Side-chain replacements in a nanobody against an NlpC/P60 protein

The target is an NlpC/P60 domain-containing protein from Devosia sp., possibly a single domain of it. Its site spans a helix, a strand and neighboring loops.

Target sequence: MSALTNAIIAATRGWIGTPYRHQGCLKGSGCDCLGLIRGVWQEIYGEPATEIPPYAQFEKDVAGAARLLNAAQKYLHEGEAPPRPGQVILFQLCRQMPPRHCAILVSNFKFIHAQERLGVVEVNLDKKWMRRIHSIYSFEEKV

Starting nanobody: QVQLVESGGGLVQPGRSLRLSCAASGYTILFNRMAWYRQAPGKQRELVASINYNGSTKYADSVKGRFTISRDNGKNTVYLQMNSLKPEDTAVYYCNVSYLGYWGQGTQVTVSS

Backbone model:
């Protein structure tokens, strides 16, 4: 595995146990699924991403709900199946909605995400989760 | 239940045009990359064209300038306009949603004198 991949995995594991907090992005204190990705981004690159629209708990319109997908397209590099460790996975949990959940793959069969009841936890990428993969993104190599 | 139904195939002479349609049900195409693939007898299935949710497109070199992929999100339908057809375009054409593994049953396109 590349040095970048190892750094992403290590950074992501450091977030395990962070409580869930809507729109949070603070290791140990609180994050949502987008906040986890943004926090890992900041640890890898040393700078926050350009402002990413917050994950709106009450947002119901379709255009606004696509903000996670748009941010992934803007700040990350889209990859192809199958997912590899160190990549961001977007999950589409409802077929009528954009992908609204995200995670970081930390091994061939495990990912880390922020779950509303449990906070940041490591989970098996079983067949149920695999069927919900919408798209896959990589952090870009930088100088 | 997700269903993709291809239509618009047929037998045509070289140089003519066909328009393929892919109607999706049980699934919205609005947020997804849609693609057309084709498979000729004895060949591997190959990507022909894809269109992302934001409208950006990609084409195989063999069809650039001749084929156009488009989407109508209101009709939950993806199209492939095929102009200047050649005998080597003869294949079964499949509609697909990337990563999710949903495929249609295919529609036959035959280009022959």
């Amino acid at each position: 595995m590349s040095a970048l991949t190892n750094a992403i995995i290590a950074a992501t594991r450091g977030w395990i146990g962070t409580p869930y907090r809507h729109q949070g992005c603070l290791k140990g204190s609180g994050c949502d699924c987008l906040g986890l990705i943004r926090g890992v981004w900041q640890e890898i690159y040393g700078e926050p991403a350009t402002e990413i629209p917050p994950y709106a708990q009450f947002e119901k319109d379709v255009a606004g709900a696509a903000r996670l997908l748009n941010a992934a397209q803007k700040y990350l590099h889209e990859g192809e199946a199958p997912p590899r460790p160190g990549q961001v996975i977007l999950f589409q949990l409802c077929r009528q909605m954009p992908p609204r959940h995200c995670a970081i793959l930390v091994s061939n069969f495990k990912f880390i995400h922020a779950q509303e009841r449990l906070g940041v936890v490591e989970v098996n990428l079983d067949k149920k989760w695999m069927r919900r993969i919408h798209s896959i993104y990589s952090f870009e190599e930088k100088v | 239940q997700v269903q993709l139904v291809e239509s618009g195939g047929g037998l045509v002479q070289p140089g003519r045009s066909l328009r393929l349609s892919c109607a999706a049900s049980g699934y919205t195409i609005l947020f997804n990359r849609m693609a057309w693939y084709r498979q000729a007898p004895g060949k591997q299935r190959e990507l022909v064209a894809s269109i992302n949710y934001n409208g950006s497109t990609k084409y195989a070199d063999s069809v650039k300038g001749r084929f156009t992929i488009s989407r109508d999100n209101g009709k939950n339908t993806v199209y492939l306009q095929m102009n200047s057809l050649k005998p080597e375009d003869t294949a079964v054409y499949y509609c697909n949603v990337s990563y999710l593994g949903y495929w249609g049953q295919g529609t036959q396109v035959t280009v022959s004198s």

All structures are models, and all effects on binding are computed estimates that no experiment has tested. Numbering is sequential along each chain, not by an antibody scheme. Replaced residues belong to the binder, and the residues they touch belong to the target. Each trial modifies the running best, initially the starting nanobody.

Trial 1 makes Leu30Phe and Asn32Tyr in CDR1, the first binding loop. Leu30 rests against target Val62, and Asn32 hydrogen-bonds to His134. The predicted hold is looser. No reliable pose emerges; the larger rings may crowd the interface, but their effects cannot be separated.

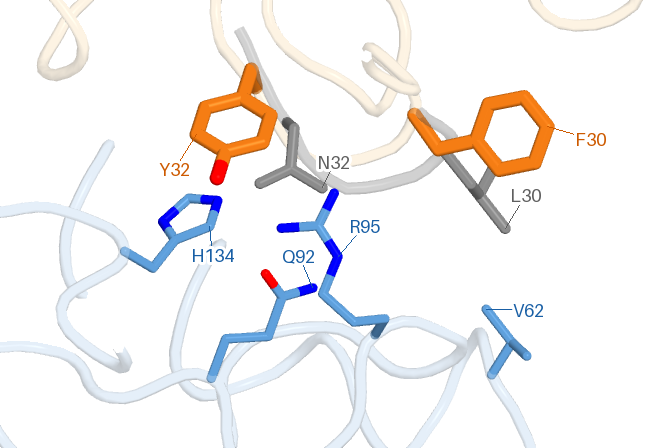
Leu30Phe and Asn32Tyr near target Val62 and His134, with old side chains gray, new ones orange and target residues blue. Only one of the repeated predictions is pictured each time, with dashes for its possible hydrogen bonds; the discussion ignores those that don't recur across predictions.

Trial 2 makes Phe31Ala in CDR1. Phe31 packs against target Ala66, Met97 and Pro98, and a backbone hydrogen bond links it to His134. The binder is expected to grip more loosely. Its placement is uncertain, but a methyl group probably cannot cover this nonpolar patch.

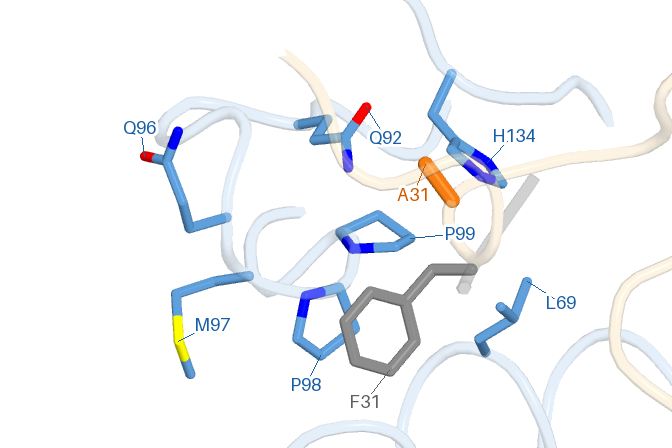
Phe31Ala, overlaid on the earlier pose, near target Met97, Pro98 and His134.

Trial 3 makes Tyr53Glu in CDR2. Tyr53 lies against Leu69, Asn70 and Gln73 on the target helix and hydrogen-bonds to Asn70. Predicted binding goes down, with no dependable pose. A charged carboxylate is plausibly a poor substitute for a ring beside leucine.

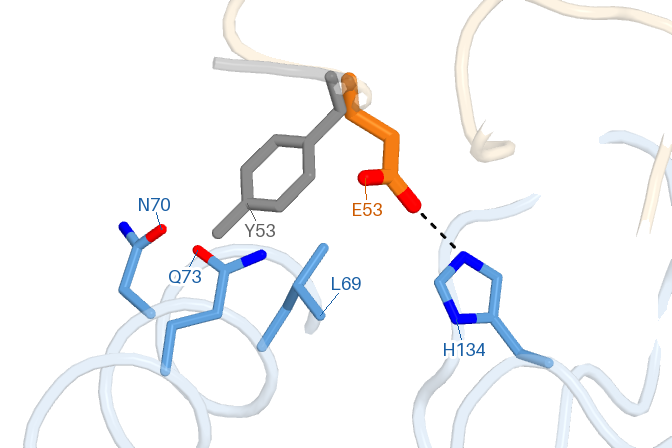
Tyr53Glu near target Leu69, Asn70 and Gln73.

Trial 4 combines Phe31Tyr, on the nonpolar patch, with Asn32Tyr, beside target His134. The pair leaves predicted binding about as it is. Tyr31 keeps the contacts with Met97, Pro98 and His134 but loses Ala66, while Tyr32 packs against His134 and hydrogen-bonds to Gln92. Elsewhere, binder Tyr27 loses its bond to Gln92, and binder Tyr99 its contacts with Gly79 and Glu80. Gains and losses appear to cancel.

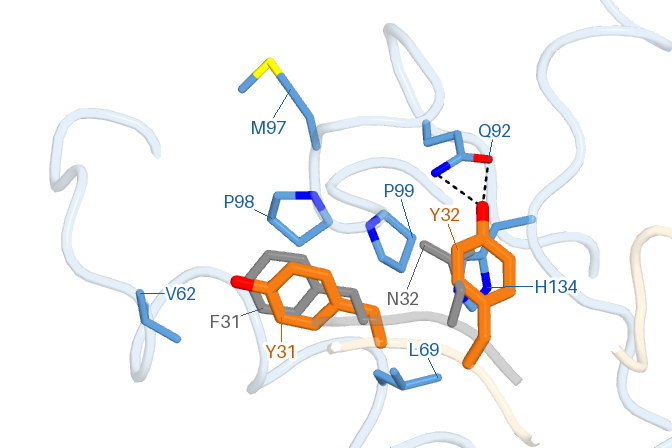
Phe31Tyr and Asn32Tyr near target Gln92, Met97, Pro98 and His134.

Trial 5 pairs Tyr27Asp with Phe31Val. Tyr27, in CDR1, hydrogen-bonds to target Gln92 and lies against Arg95, while Phe31 covers the nonpolar patch. The modeled hold loosens, and the pose is unresolved. Both replacements remove a ring, and either could be responsible.

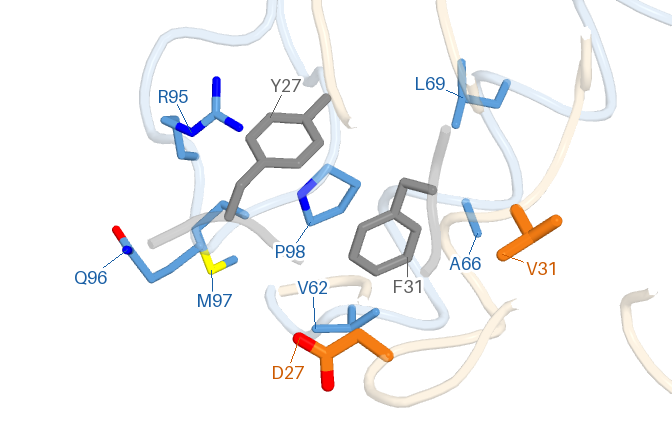
Tyr27Asp and Phe31Val near target Ala66, Arg95, Met97 and Pro98.

Trial 6 makes Phe31Met, again facing target Ala66, Met97 and Pro98. The predicted grip is looser, and no trustworthy pose is found. Methionine is nonpolar but flexible, which suggests that the patch needs a flat ring as well as hydrophobicity.

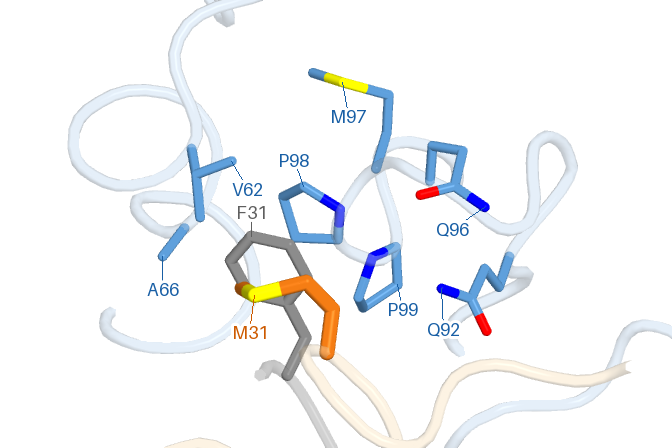
Phe31Met near target Ala66, Met97 and Pro98.

Trial 7 combines Phe31Arg, on the same patch, with Tyr102Asn in CDR3, where tyrosine hydrogen-bonds to target Arg95. Computed binding falls, and the binder cannot be placed with confidence. A charge on the nonpolar patch may be costly, though removing Tyr102 could also matter.

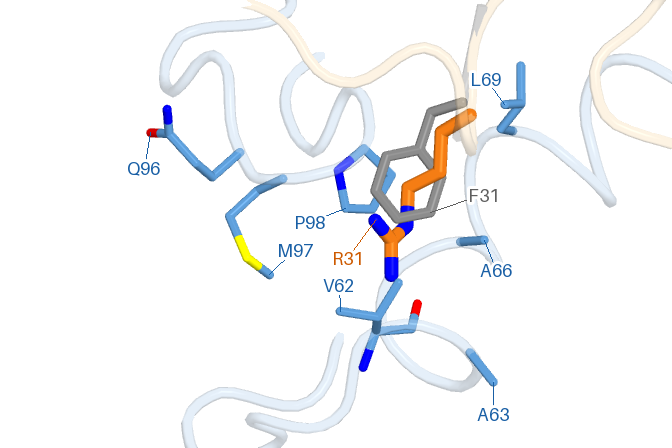
Phe31Arg, overlaid on the earlier pose, near target Ala66, Met97 and Pro98.

Trial 8 makes Tyr99Asp in CDR3. Tyr99 hydrogen-bonds to the backbone of target Gly79 and packs against Glu80, Ala81 and the strand from His134 to Ile136. The replacement weakens predicted binding. The pose is in doubt, but aspartate would bring negative charge near Glu80 and nonpolar Ile136, both probably unfavorable neighbors.

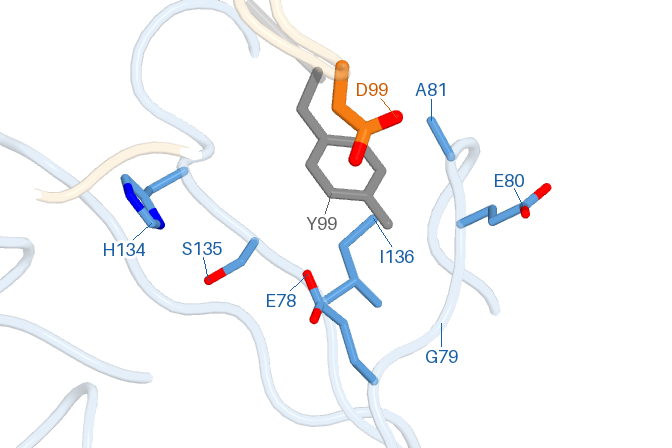
Tyr99Asp, overlaid on the earlier pose, near target Glu80, Ala81 and Ile136.

Trial 9 pairs Tyr53Trp, against the target helix, with Tyr102Pro, which removes the side chain bonded to Arg95. The expected hold is looser, without a credible pose. Tryptophan may be too bulky, or proline may distort CDR3.

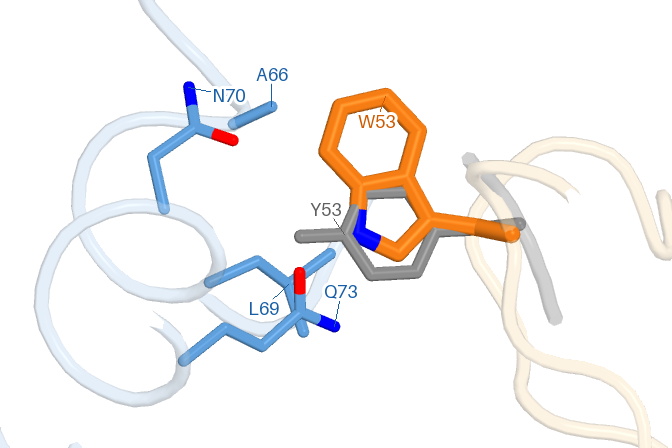
Tyr53Trp near target Leu69, Asn70 and Gln73.

Trial 10 makes Tyr27Thr, removing the ring that meets target Gln92 and Arg95. The binder is predicted to grip about as tightly as the running best. The ring may be dispensable, although an uncertain pose makes this inference tentative.

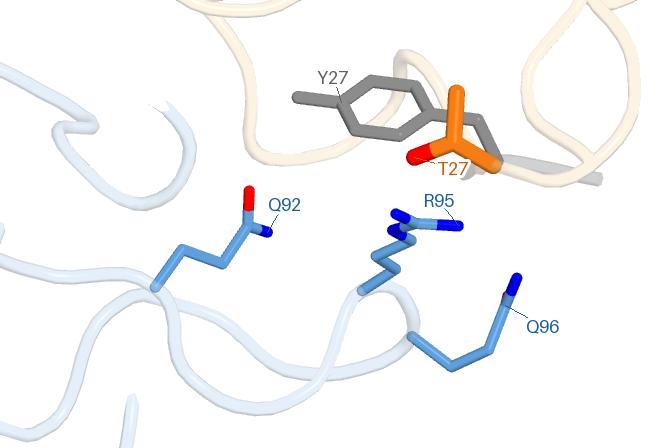
Tyr27Thr near target Gln92, Arg95 and Gln96.

Trial 11 makes Gly26Trp and Tyr27Asp in CDR1. Gly26 only grazes target Arg95, while Tyr27 contacts both Arg95 and Gln92. Predicted binding drops, and no pose is convincing. Aspartate evidently offers no assured gain beside arginine, though replacing the flexible glycine could account for the loss.

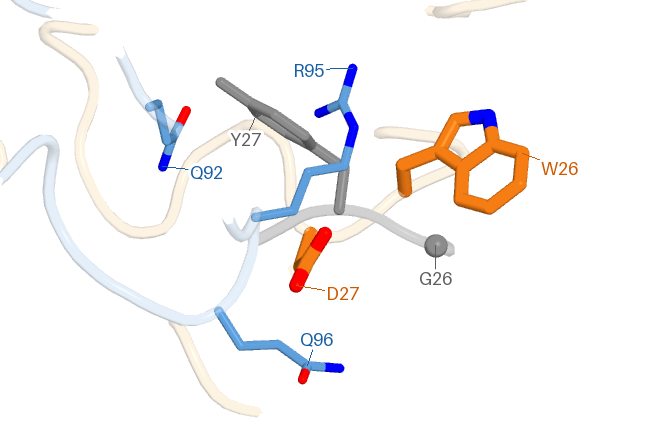
Gly26Trp and Tyr27Asp near target Gln92, Arg95 and Gln96.

Trial 12 combines Asn32Ser and Tyr99Phe, removing the groups that hydrogen-bond to target His134 and Gly79, respectively. The pair strengthens predicted binding, and both replacements enter the running best. Ser32 only brushes His134, while Phe99 still packs against Glu80, Ala81, Ser135 and Ile136. Neither bond seems essential, perhaps because polar groups pay a price for leaving water, but neither replacement can be credited alone.

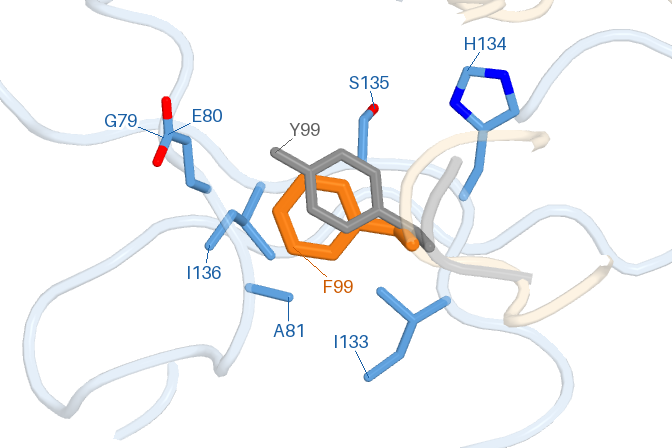
Tyr99Phe near target Gly79, Glu80, Ala81, Ser135 and Ile136.

Trial 13 makes Phe99Pro and Leu100Pro in CDR3. Phe99 lies against the target strand and adjoining loop, while Leu100 lightly touches Gln92, Arg131, Ile133 and His134. The predicted hold is far looser, with no reliable pose. Consecutive prolines restrict the backbone severely and may misshape the loop.

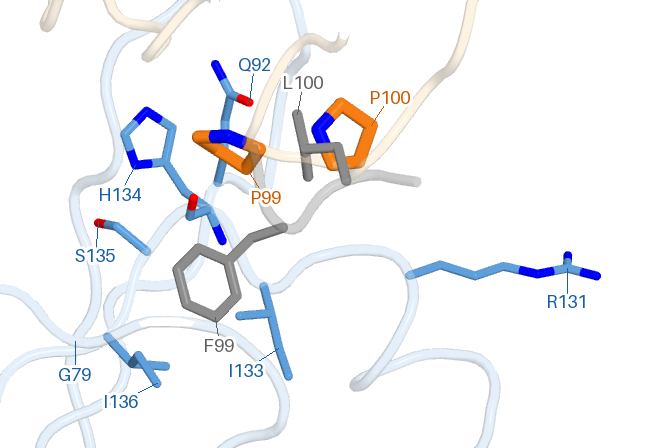
Phe99Pro and Leu100Pro, overlaid on the earlier pose, near target Ile133, His134, Ser135 and Ile136.

Trial 14 makes Phe99Pro alone, replacing the ring that touches target Glu80, Ala81, Ser135 and Ile136. The binder is expected to grip far more tightly, and this design becomes the running best. Pro99 retains Ser135 and Ile136, and binder Leu100 now packs against Ile133, although binder Tyr53 loses a hydrogen bond to the Asn70 backbone. A compact, rigid residue may seat CDR3 better against the strand. The comparison also identifies Leu100Pro as the damaging addition in trial 13.

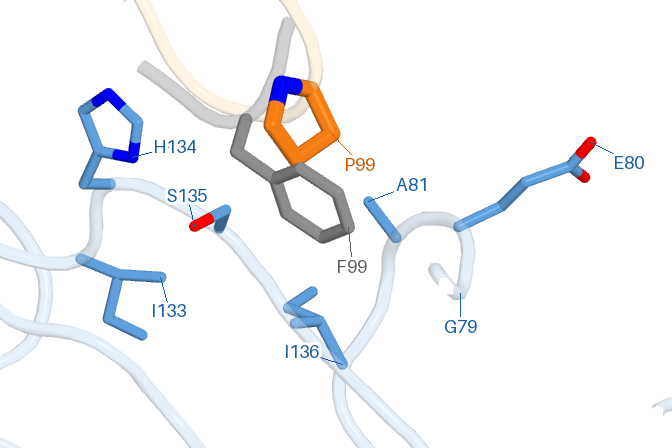
Phe99Pro near target Ile133, Ser135 and Ile136.

Trial 15 makes Gly26Lys, where glycine skims target Arg95 and Gln96. Computed binding goes down. Lysine makes the same marginal contacts, so they do not explain the loss; glycine's backbone freedom may matter.

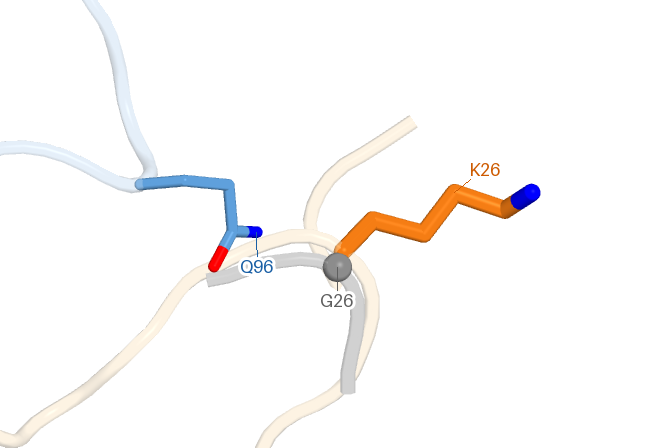
Gly26Lys near target Gln96.

Trial 16 pairs Phe31Asp with Tyr102His. Phe31 still covers the nonpolar patch, whereas Tyr102 now only grazes target Arg95. Predicted binding is greatly weakened, and the pose is unresolved. Aspartate probably suits the patch poorly, but the histidine's share is unknown.

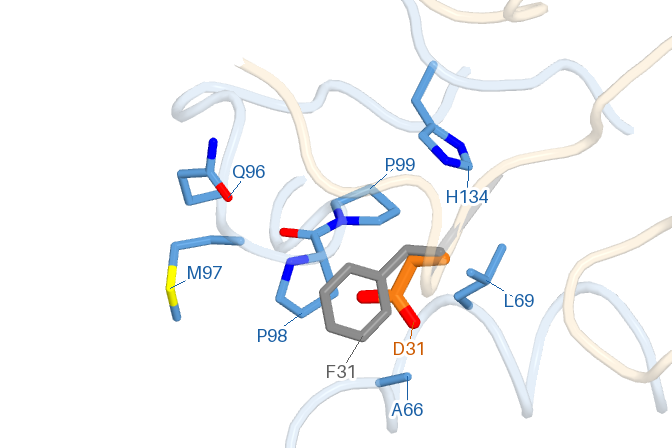
Phe31Asp, overlaid on the earlier pose, near target Ala66, Met97 and Pro98.

Trial 17 makes Tyr102Ser, removing the ring that lightly touches target Arg95. The modeled hold is far looser. Ser102 has no consistent target contact, and binder Leu30 gains packing against Val62. These small differences do not explain so large a loss; tyrosine may support the binder's own loop structure.

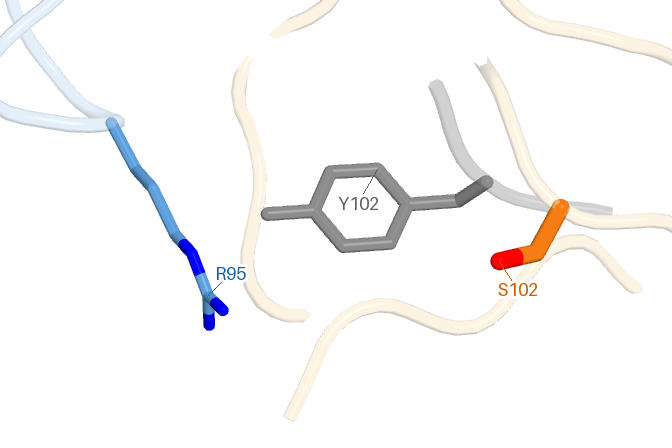
Tyr102Ser near target Arg95.

The best design overall comes from trial 14 and differs from the start by Asn32Ser and Tyr99Pro. Its predicted binding is far stronger, with moderate confidence in the modeled interface.

Final sequence: QVQLVESGGGLVQPGRSLRLSCAASGYTILFSRMAWYRQAPGKQRELVASINYNGSTKYADSVKGRFTISRDNGKNTVYLQMNSLKPEDTAVYYCNVSPLGYWGQGTQVTVSS

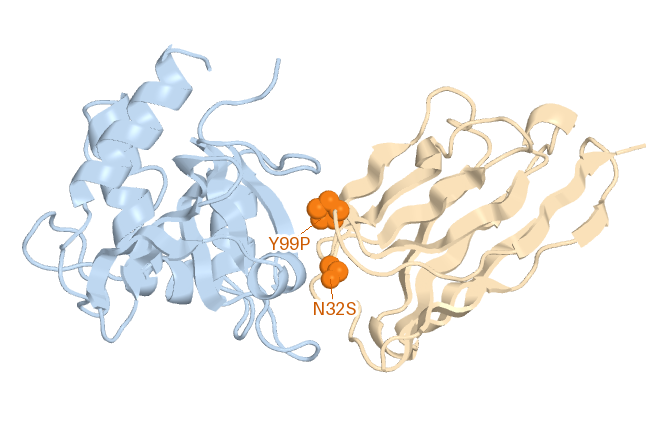
The final complex, with the target pale blue, the binder pale orange and side chains differing from the start as orange spheres.

For this target, the predictions favor an aromatic ring at binder position 31 against Met97 and Pro98, and tyrosine at 53 against the helix bearing Leu69, Asn70 and Gln73. At the strand, they favor compact, nonpolar proline at 99 against Ser135 and Ile136, followed by leucine at 100 against Ala81 and Ile133. Serine at 32 accompanies these, though its own contribution is not isolated.

In the final model, binder Arg33 also forms a salt bridge with target Glu78, and binder Asn52 hydrogen-bonds to Gln73, but neither position has been varied. Binder Tyr27 meets Gln92 and Arg95 yet may be replaceable. The predictions favor keeping Gly26 and Tyr102 despite their faint contacts, and avoiding nonaromatic residues at 31, acidic residues at 53 or 99, and a second proline at 100.